Side-chain requirements for a minibinder against an XRE family regulator

The chosen site on this bacterial XRE family transcriptional regulator poses a problem of mixed chemistry. Aliphatic side chains lie beside charged and polar groups, and any polar group that a binder buries loses the water that solvates it. The binder is an 86-residue helical miniprotein, and each candidate is compared with the parent sequence, meaning the best design so far. All structures and binding changes described here are computed predictions, not experimental observations.

Target sequence: MDTSPTRDTGAHLAHNVKQLREARGMSQAQIAKLAGIPRPTWSTLERGDGNPTLSVLLRAAAALQVSLEELVAPPRAAARVYRKGSLTVRRRGRVTVENLLPDPVPGLQLERMHFAPGAGMSGVPHTAGTREYLCCMQGEVQLSAAGDSWTLSEGDVVVFRGDQKHGYRNPGAQPSLAFSVVVLAPG

Starting binder sequence: DDFDDDFSDDDSDEFIERVRGLLWLAKLLYEDVKKKGNEFSPEFLAAVDELIKAIRRLARDNGGFDNPLFDKLFSKFLKLAKEILS

Modelled complex:
Amino acid sequence: MDTSPTRDTGAHLAHNVKQLREARGMSQAQIAKLAGIPRPTWSTLERGDGNPTLSVLLRAAAALQVSLEELVAPPRAAARVYRKGSLTVRRRGRVTVENLLPDPVPGLQLERMHFAPGAGMSGVPHTAGTREYLCCMQGEVQLSAAGDSWTLSEGDVVVFRGDQKHGYRNPGAQPSLAFSVVVLAPG
Amino acid sequence: DDFDDDFSDDDSDEFIERVRGLLWLAKLLYEDVKKKGNEFSPEFLAAVDELIKAIRRLARDNGGFDNPLFDKLFSKFLKLAKEILS
Repeated sequence: MDTSPTRDTGAHLAHNVKQLREARGMSQAQIAKLAGIPRPTWSTLERGDGNPTLSVLLRAAAALQVSLEELVAPPRAAARVYRKGSLTVRRRGRVTVENLLPDPVPGLQLERMHFAPGAGMSGVPHTAGTREYLCCMQGEVQLSAAGDSWTLSEGDVVVFRGDQKHGYRNPGAQPSLAFSVVVLAPG
Repeated sequence: DDFDDDFSDDDSDEFIERVRGLLWLAKLLYEDVKKKGNEFSPEFLAAVDELIKAIRRLARDNGGFDNPLFDKLFSKFLKLAKEILS
């Protein structure tokens, strides 16, 4: 009976061994030599066939410089779907702002903004050196910054300094949708 | 797939996966010990059996979500595992 790879610790092991070897830039032959096991034995680890002996696993973990727990754990980069409506939403008048980062990422903000016709909101000035990318995905979005304004149509991107007073508005008669990426200067 | 159907973002689901991984490793230890037969003392064999029972209890107790107990069992596993590596 076929089992799902996500339920099989052996499948996690195979994935992790391959990923860790590739991250080190080593061939199967090179890492097998470092681990002191035959290259065909290493190849079997990466295929996920059968159960390896514990001796083989201990040698592989040592060569990869990780713990056995890390080696058999579900992959750290395992994808997770956050369904529509499960992320934090803020309302600013007739503008809806959804935070697309379910966990904080230092120096990064990613938001989806839905504007009713004619709706607008003020942006929050960020620290010096902040760069913001505004992408219009549907309808129109107008950026106002430093006394100037720019109207974006679908597919347009504007890059601006987010450390000054700025605002967003939907000047059109149709709903509009935009994404905002804010990158803080690393210093 | 049980993993995909039951997956959530709470720490309990991740903890259960860690316990499953440890149980899987402990079963490999048991199989390796069986293949070597009488090379190990009755006390060592009993320790391996007790470890597996303790891990199964942790898994049954609603995942336990007991990181200190998990860490203790994993350390015990490693100690026993290193004894089979000559």

1. The first candidate is Leu25→Phe + Leu29→Phe + Asp32→Ala + Leu85→Glu. In the binder's first helix, Leu25 touches target Val72, Leu29 touches target Leu54, and Asp32 meets target Thr53 and hydrogen-bonds to the Leu54 backbone. In its third helix, Leu85 rests against target Ser55 and Leu58. If these substitutions go ahead, the parent sequence is predicted to remain by far the better binder. No reliable complex emerges. A lost hydrogen bond, crowding or a charge beside leucine could each contribute.

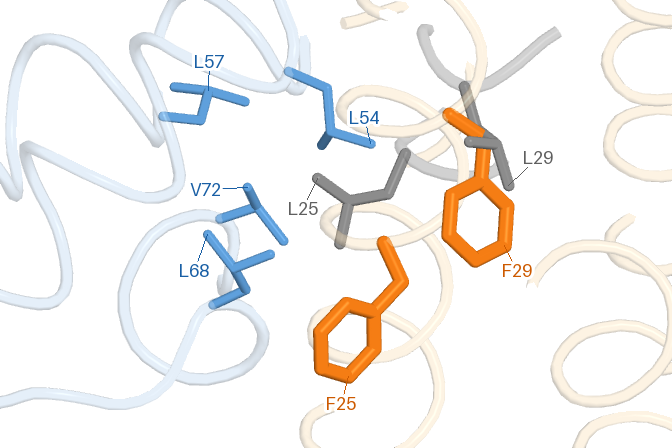
Leu25→Phe + Leu29→Phe on the parent pose near target Leu54, Leu57, Leu68 and Val72, with old side chains gray, new ones orange and target residues blue. These views use one predicted model apiece and draw its polar contacts as dashes; only those that persist from model to model count as bonds in the text.

2. Asp4→Glu + Gly21→Asp alters an aspartate without persistent contacts and a first-helix glycine that grazes target Thr9 and Val72. Predicted affinity turns out lower. Binder Asp21 hydrogen-bonds to Thr9 and meets Val72, but the binder shifts, gaining contact with target Pro104 while its Glu17 leaves target Pro74 and its Trp24 leaves Val72. The original arrangement may lack room for a side chain at position 21.

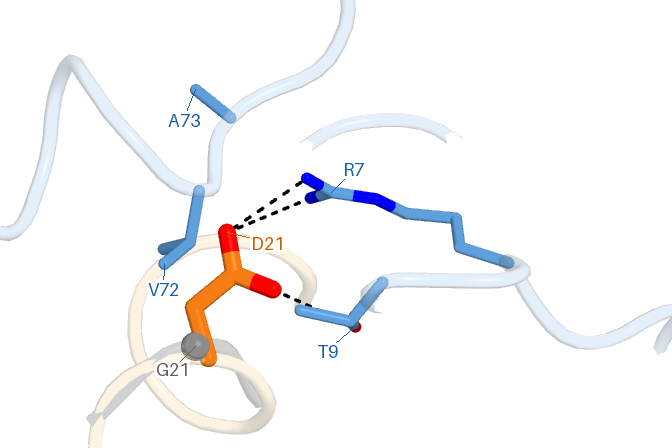
Gly21→Asp near target Thr9 and Val72, with the parent overlaid on the new pose.

3. Asp4→Asn + Glu31→Gln neutralizes two first-helix acids, neither in lasting contact with the target. The variant shows essentially unchanged binding in the model. Binder Gln31 hydrogen-bonds to target Asn51, and binder Leu28 reaches target Leu57. The new bond perhaps only replaces one to water, and the parent sequence is retained.

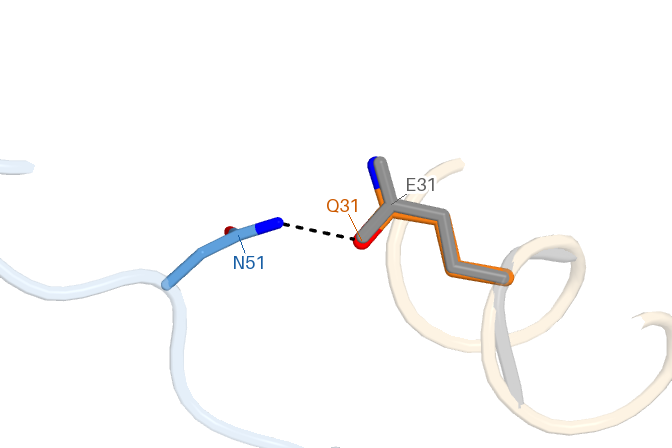
Glu31→Gln beside target Asn51, with the parent overlaid on the new pose.

4. Phe7→Glu + Asp9→Lys changes two residues near the binder's amino terminus that have no stable target partner. With these substitutions, the parent sequence is expected to be roughly matched, and it stays in place. Binder Glu7 only brushes target Arg80 and Lys9 finds no partner, suggesting that both positions are peripheral.

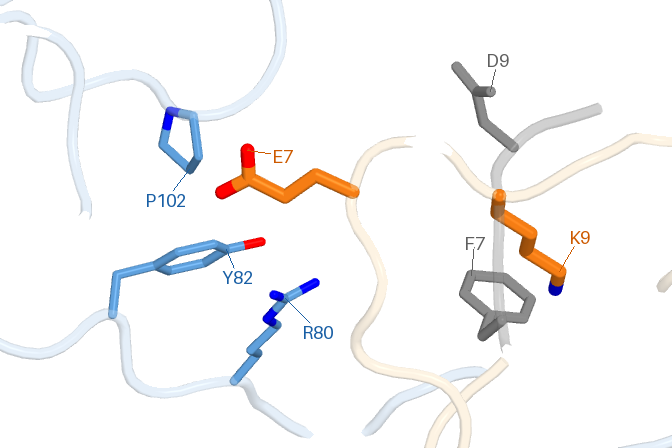
Phe7→Glu + Asp9→Lys with target Arg80, Tyr82 and Pro102, the parent overlaid on the new pose.

5. Leu25→Glu + Leu28→Arg replaces first-helix leucines that contact target Val72 and Asn51, respectively. Computed affinity turns out far lower, and the binder cannot be placed with confidence. A likely cause is the cost of removing water from charged groups on a largely nonpolar face, although the two effects cannot be separated.

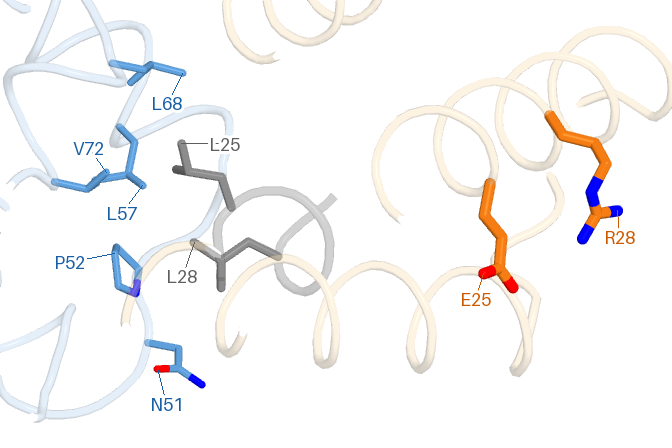
Leu25→Glu + Leu28→Arg on the parent pose, near target Asn51, Leu57 and Val72.

6. In Phe7→Ser + Glu17→Met + Leu25→Val + Leu85→Ala, the original phenylalanine has no regular partner, the glutamate touches target Pro74, and the leucines cover target Val72, Ser55 and Leu58. The variant shows much poorer predicted binding, with no dependable geometry. Shortening both leucines plausibly leaves gaps in the interface, though the other substitutions may contribute.

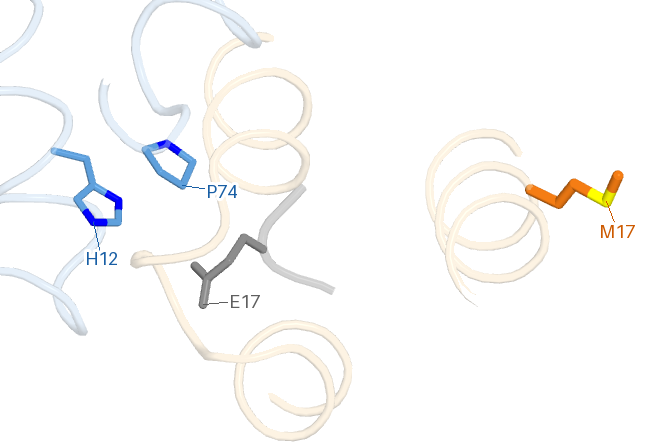
Glu17→Met on the parent pose, near target His12 and Pro74.

7. Trp24→Tyr + Asp32→Glu alters two first-helix contacts. The tryptophan lies against target Thr9, Leu13, Pro52, Leu57 and Val72, while the aspartate meets target Thr53 and bonds to the Leu54 backbone. If the pair goes ahead, the parent sequence is predicted to be outperformed, so both are carried forward. Binder Tyr24 keeps Thr9, Leu13 and Val72 but exchanges its other partners for target Thr6 and Gly10, and binder Leu28 takes up Leu57. Binder Glu32 hydrogen-bonds to the backbone of target Leu54 and Ser55 and to the serine hydroxyl. Its longer reach may suit the exposed amides at the start of that helix, but neither substitution is tested alone.

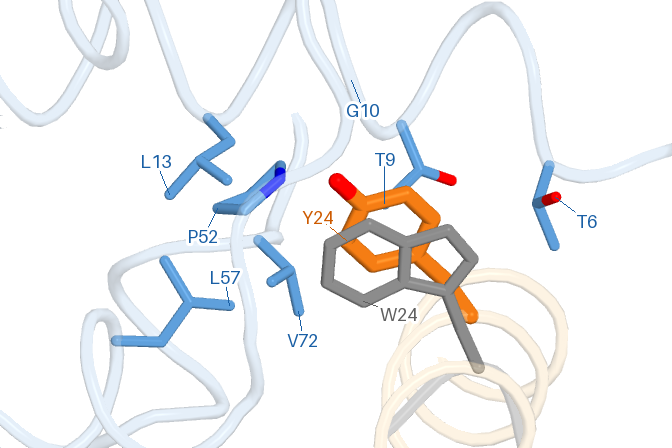
Trp24→Tyr among target Thr6, Thr9, Gly10, Leu13, Pro52, Leu57 and Val72.

8. Arg18→Asn + Arg20→Met + Leu29→Ile + Glu32→Arg involves, in order, a salt bridge to target Glu69, contacts with target Pro5 and Leu54, and the hydrogen bonds just described. Modelled affinity turns out far lower, and no trustworthy complex is obtained. Asparagine cannot preserve the salt bridge, and an arginine side chain cannot accept bonds from backbone amides, so two polar anchors are probably lost together.

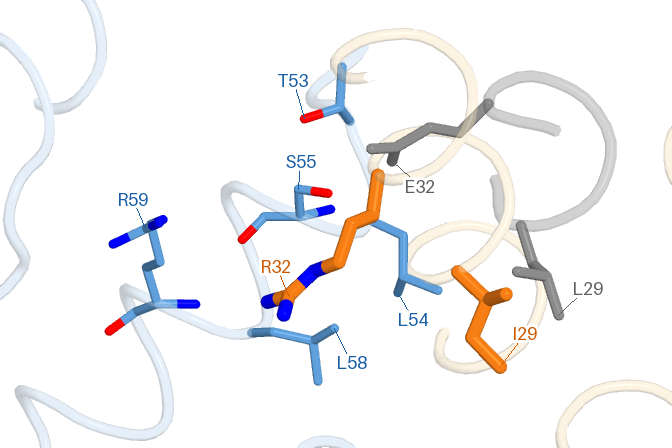
Glu32→Arg + Leu29→Ile on the parent pose, near target Thr53, Leu54, Ser55 and Arg59.

9. Ser8→Ala + Asp9→Pro + Gly21→Asp + Lys27→Gly changes two residues without lasting contacts, the glycine skimming target Thr9 and Val72, and a lysine just reaching target Thr6. The variant shows much poorer computed binding and has no well-defined placement. Aspartate at binder position 21 again accompanies a loss, while the new proline and glycine may also destabilize the first helix.

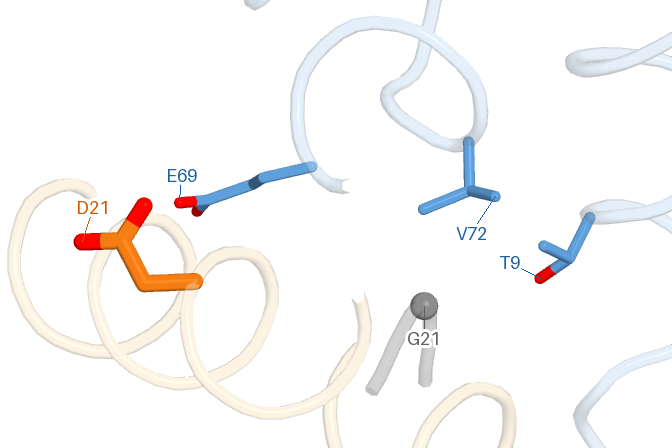
Gly21→Asp on the parent pose, near target Thr9, Glu69 and Val72.

10. The next candidate is Leu29→Phe + Lys35→Ala + Arg56→Glu + Phe74→Met. The leucine touches target Leu54 and the third-helix phenylalanine touches target Glu69, while neither basic residue has a consistent partner. With these substitutions, the parent sequence is expected to be surpassed, and all four are kept. Binder Phe29 and Met74 retain the same partners. Binder Arg18, Leu25 and Glu32 add packing against target Glu69, Leu54 and Thr53, respectively, although binder Phe77 leaves target Leu68. The two helices may fit the target more closely, but no single substitution can be credited. Phe29, also present in the first candidate, is evidently tolerated here.

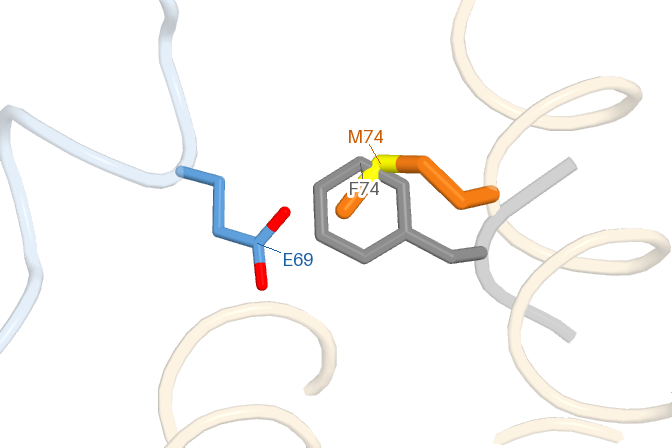
Phe74→Met beside target Glu69.

11. Arg18→Glu + Leu25→His + Leu28→Glu + Phe70→Ile replaces an arginine and a phenylalanine that both engage target Glu69. Binder Leu25 now contacts target Leu54, Leu68 and Val72, while binder Leu28 lightly meets target Pro52, Leu54 and Leu57. Predicted affinity turns out far lower, without a credible bound arrangement. Repulsion from Glu69 and burial of polar groups in the leucine-rich patch are both plausible causes.

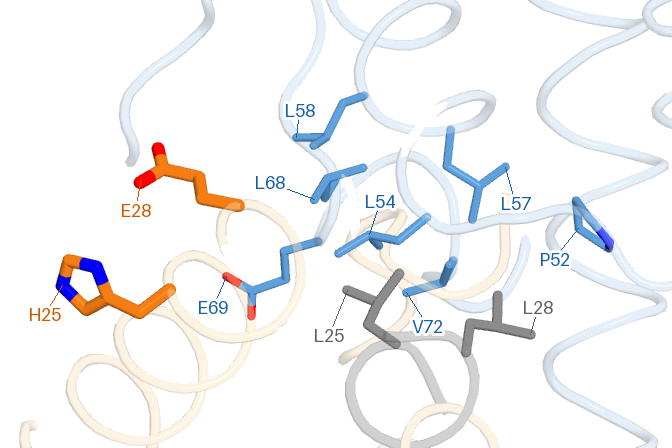
Leu25→His + Leu28→Glu on the parent pose, near target Leu54, Leu57, Leu68 and Val72.

12. Ile16→Arg + Glu17→Gln alters first-helix neighbours, of which only the glutamate has a steady partner, target Pro74. The variant shows about the same modelled binding and is not adopted. Binder Gln17 keeps that contact while Arg16 makes none that lasts, suggesting that resting against the proline requires no charge.

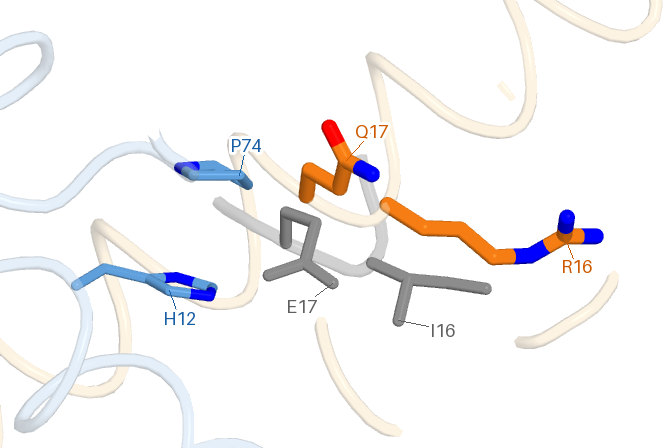
Ile16→Arg + Glu17→Gln near target His12 and Pro74.

13. Glu17→Gln + Arg20→Gln neutralizes the residues lying against target Pro74 and Pro5. If both go ahead, the parent sequence is predicted to be about matched, so it is retained. Both proline contacts survive, although binder Arg18 loses its packing against target Glu69. The methylene groups of glutamine probably serve much as those of the charged residues do.

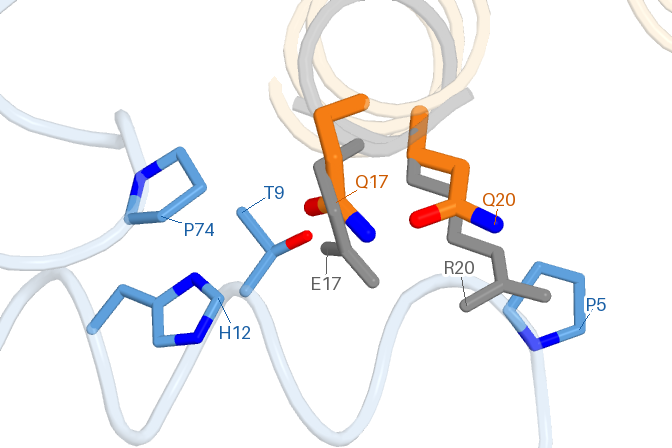
Glu17→Gln + Arg20→Gln near target Pro5, Thr9, His12 and Pro74.

14. Glu14→Asn + Phe77→His changes a first-helix glutamate salt-bridged to target Arg80 and a third-helix ring resting on target Leu54. Computed affinity turns out lower. Neither new residue holds a contact, and the binder moves. Its Glu32 loses the bond to the target Ser55 backbone, and its Arg18 and Met74 no longer pack against target Glu69. New interactions with target Asn51, Pro52 and Arg59 apparently fail to compensate.

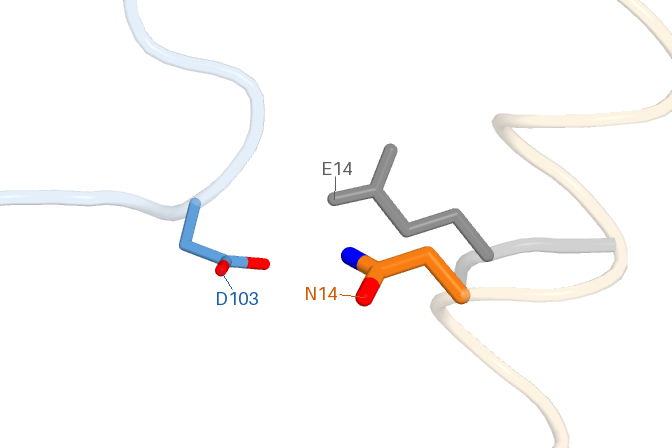
Glu14→Asn with target Asp103, the parent overlaid on the new pose.

15. Leu78→Asp + Ser86→Leu replaces a third-helix leucine in marginal contact with target Leu68 and the terminal serine, which has no settled partner. The variant shows better predicted binding, and both substitutions are kept. Binder Asp78 still only grazes Leu68, and binder Leu86 gains no stable contact. Elsewhere, the binder's Phe77 regains Leu68 and its Glu32 packs against target Ser55 instead of Thr53, while its Arg18 and Leu25 lose some packing. These contacts do not clearly explain the gain.

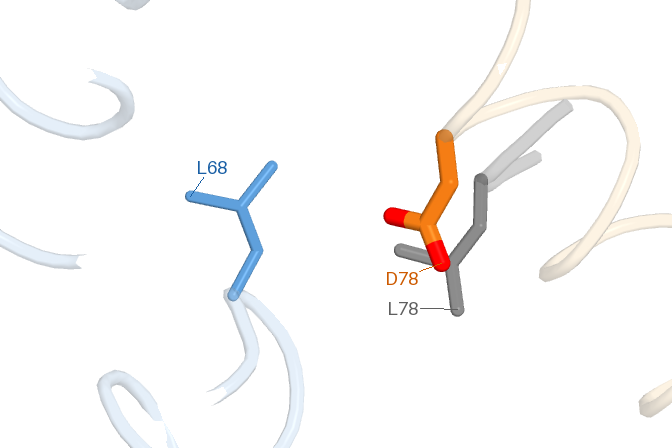
Leu78→Asp beside target Leu68.

The best design overall is candidate 15, which is predicted to bind far better than the starting sequence. It accumulates Trp24→Tyr + Leu29→Phe + Asp32→Glu + Lys35→Ala + Arg56→Glu + Phe74→Met + Leu78→Asp + Ser86→Leu.

Final binder sequence: DDFDDDFSDDDSDEFIERVRGLLYLAKLFYEEVKAKGNEFSPEFLAAVDELIKAIERLARDNGGFDNPLFDKLMSKFDKLAKEILL

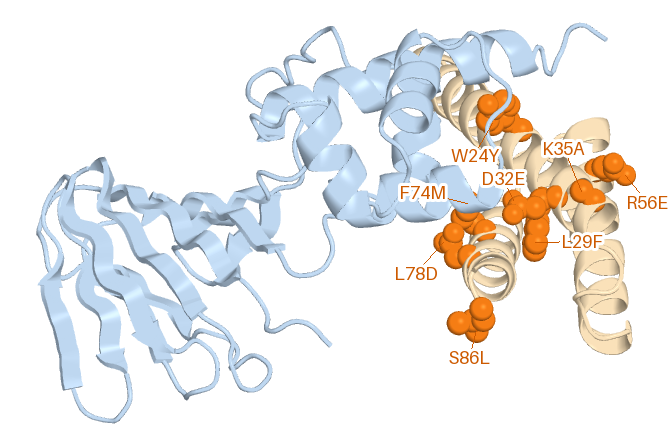
The whole final complex, with the target pale blue, the binder pale orange and side chains that differ from the start as orange spheres.

The predictions favor a binder that covers target Leu54, Leu57, Leu58, Leu68 and Val72 with a nonpolar face built from two helices. Binder Leu25, Leu28, Phe29, Phe77, Ala81 and Leu85 supply that face, and the aromatic Tyr24 extends it to the target helix bearing Thr9 and Leu13. Two polar anchors complete the interface. One is a carboxylate at binder position 32, glutamate in the best design, facing the backbone of target Leu54 and Ser55. The other is binder Arg18, paired with target Glu69, against which binder Phe70 and Met74 also rest. Binder positions 17 and 20 lie against prolines and accept neutral glutamine.

The predictions disfavor replacing binder Leu25, putting charged or polar residues at positions 28, 77 or 85, introducing aspartate at position 21, and removing or reversing the charge of either anchor. Because every candidate combines substitutions, each of these preferences is an inference from groups of changes.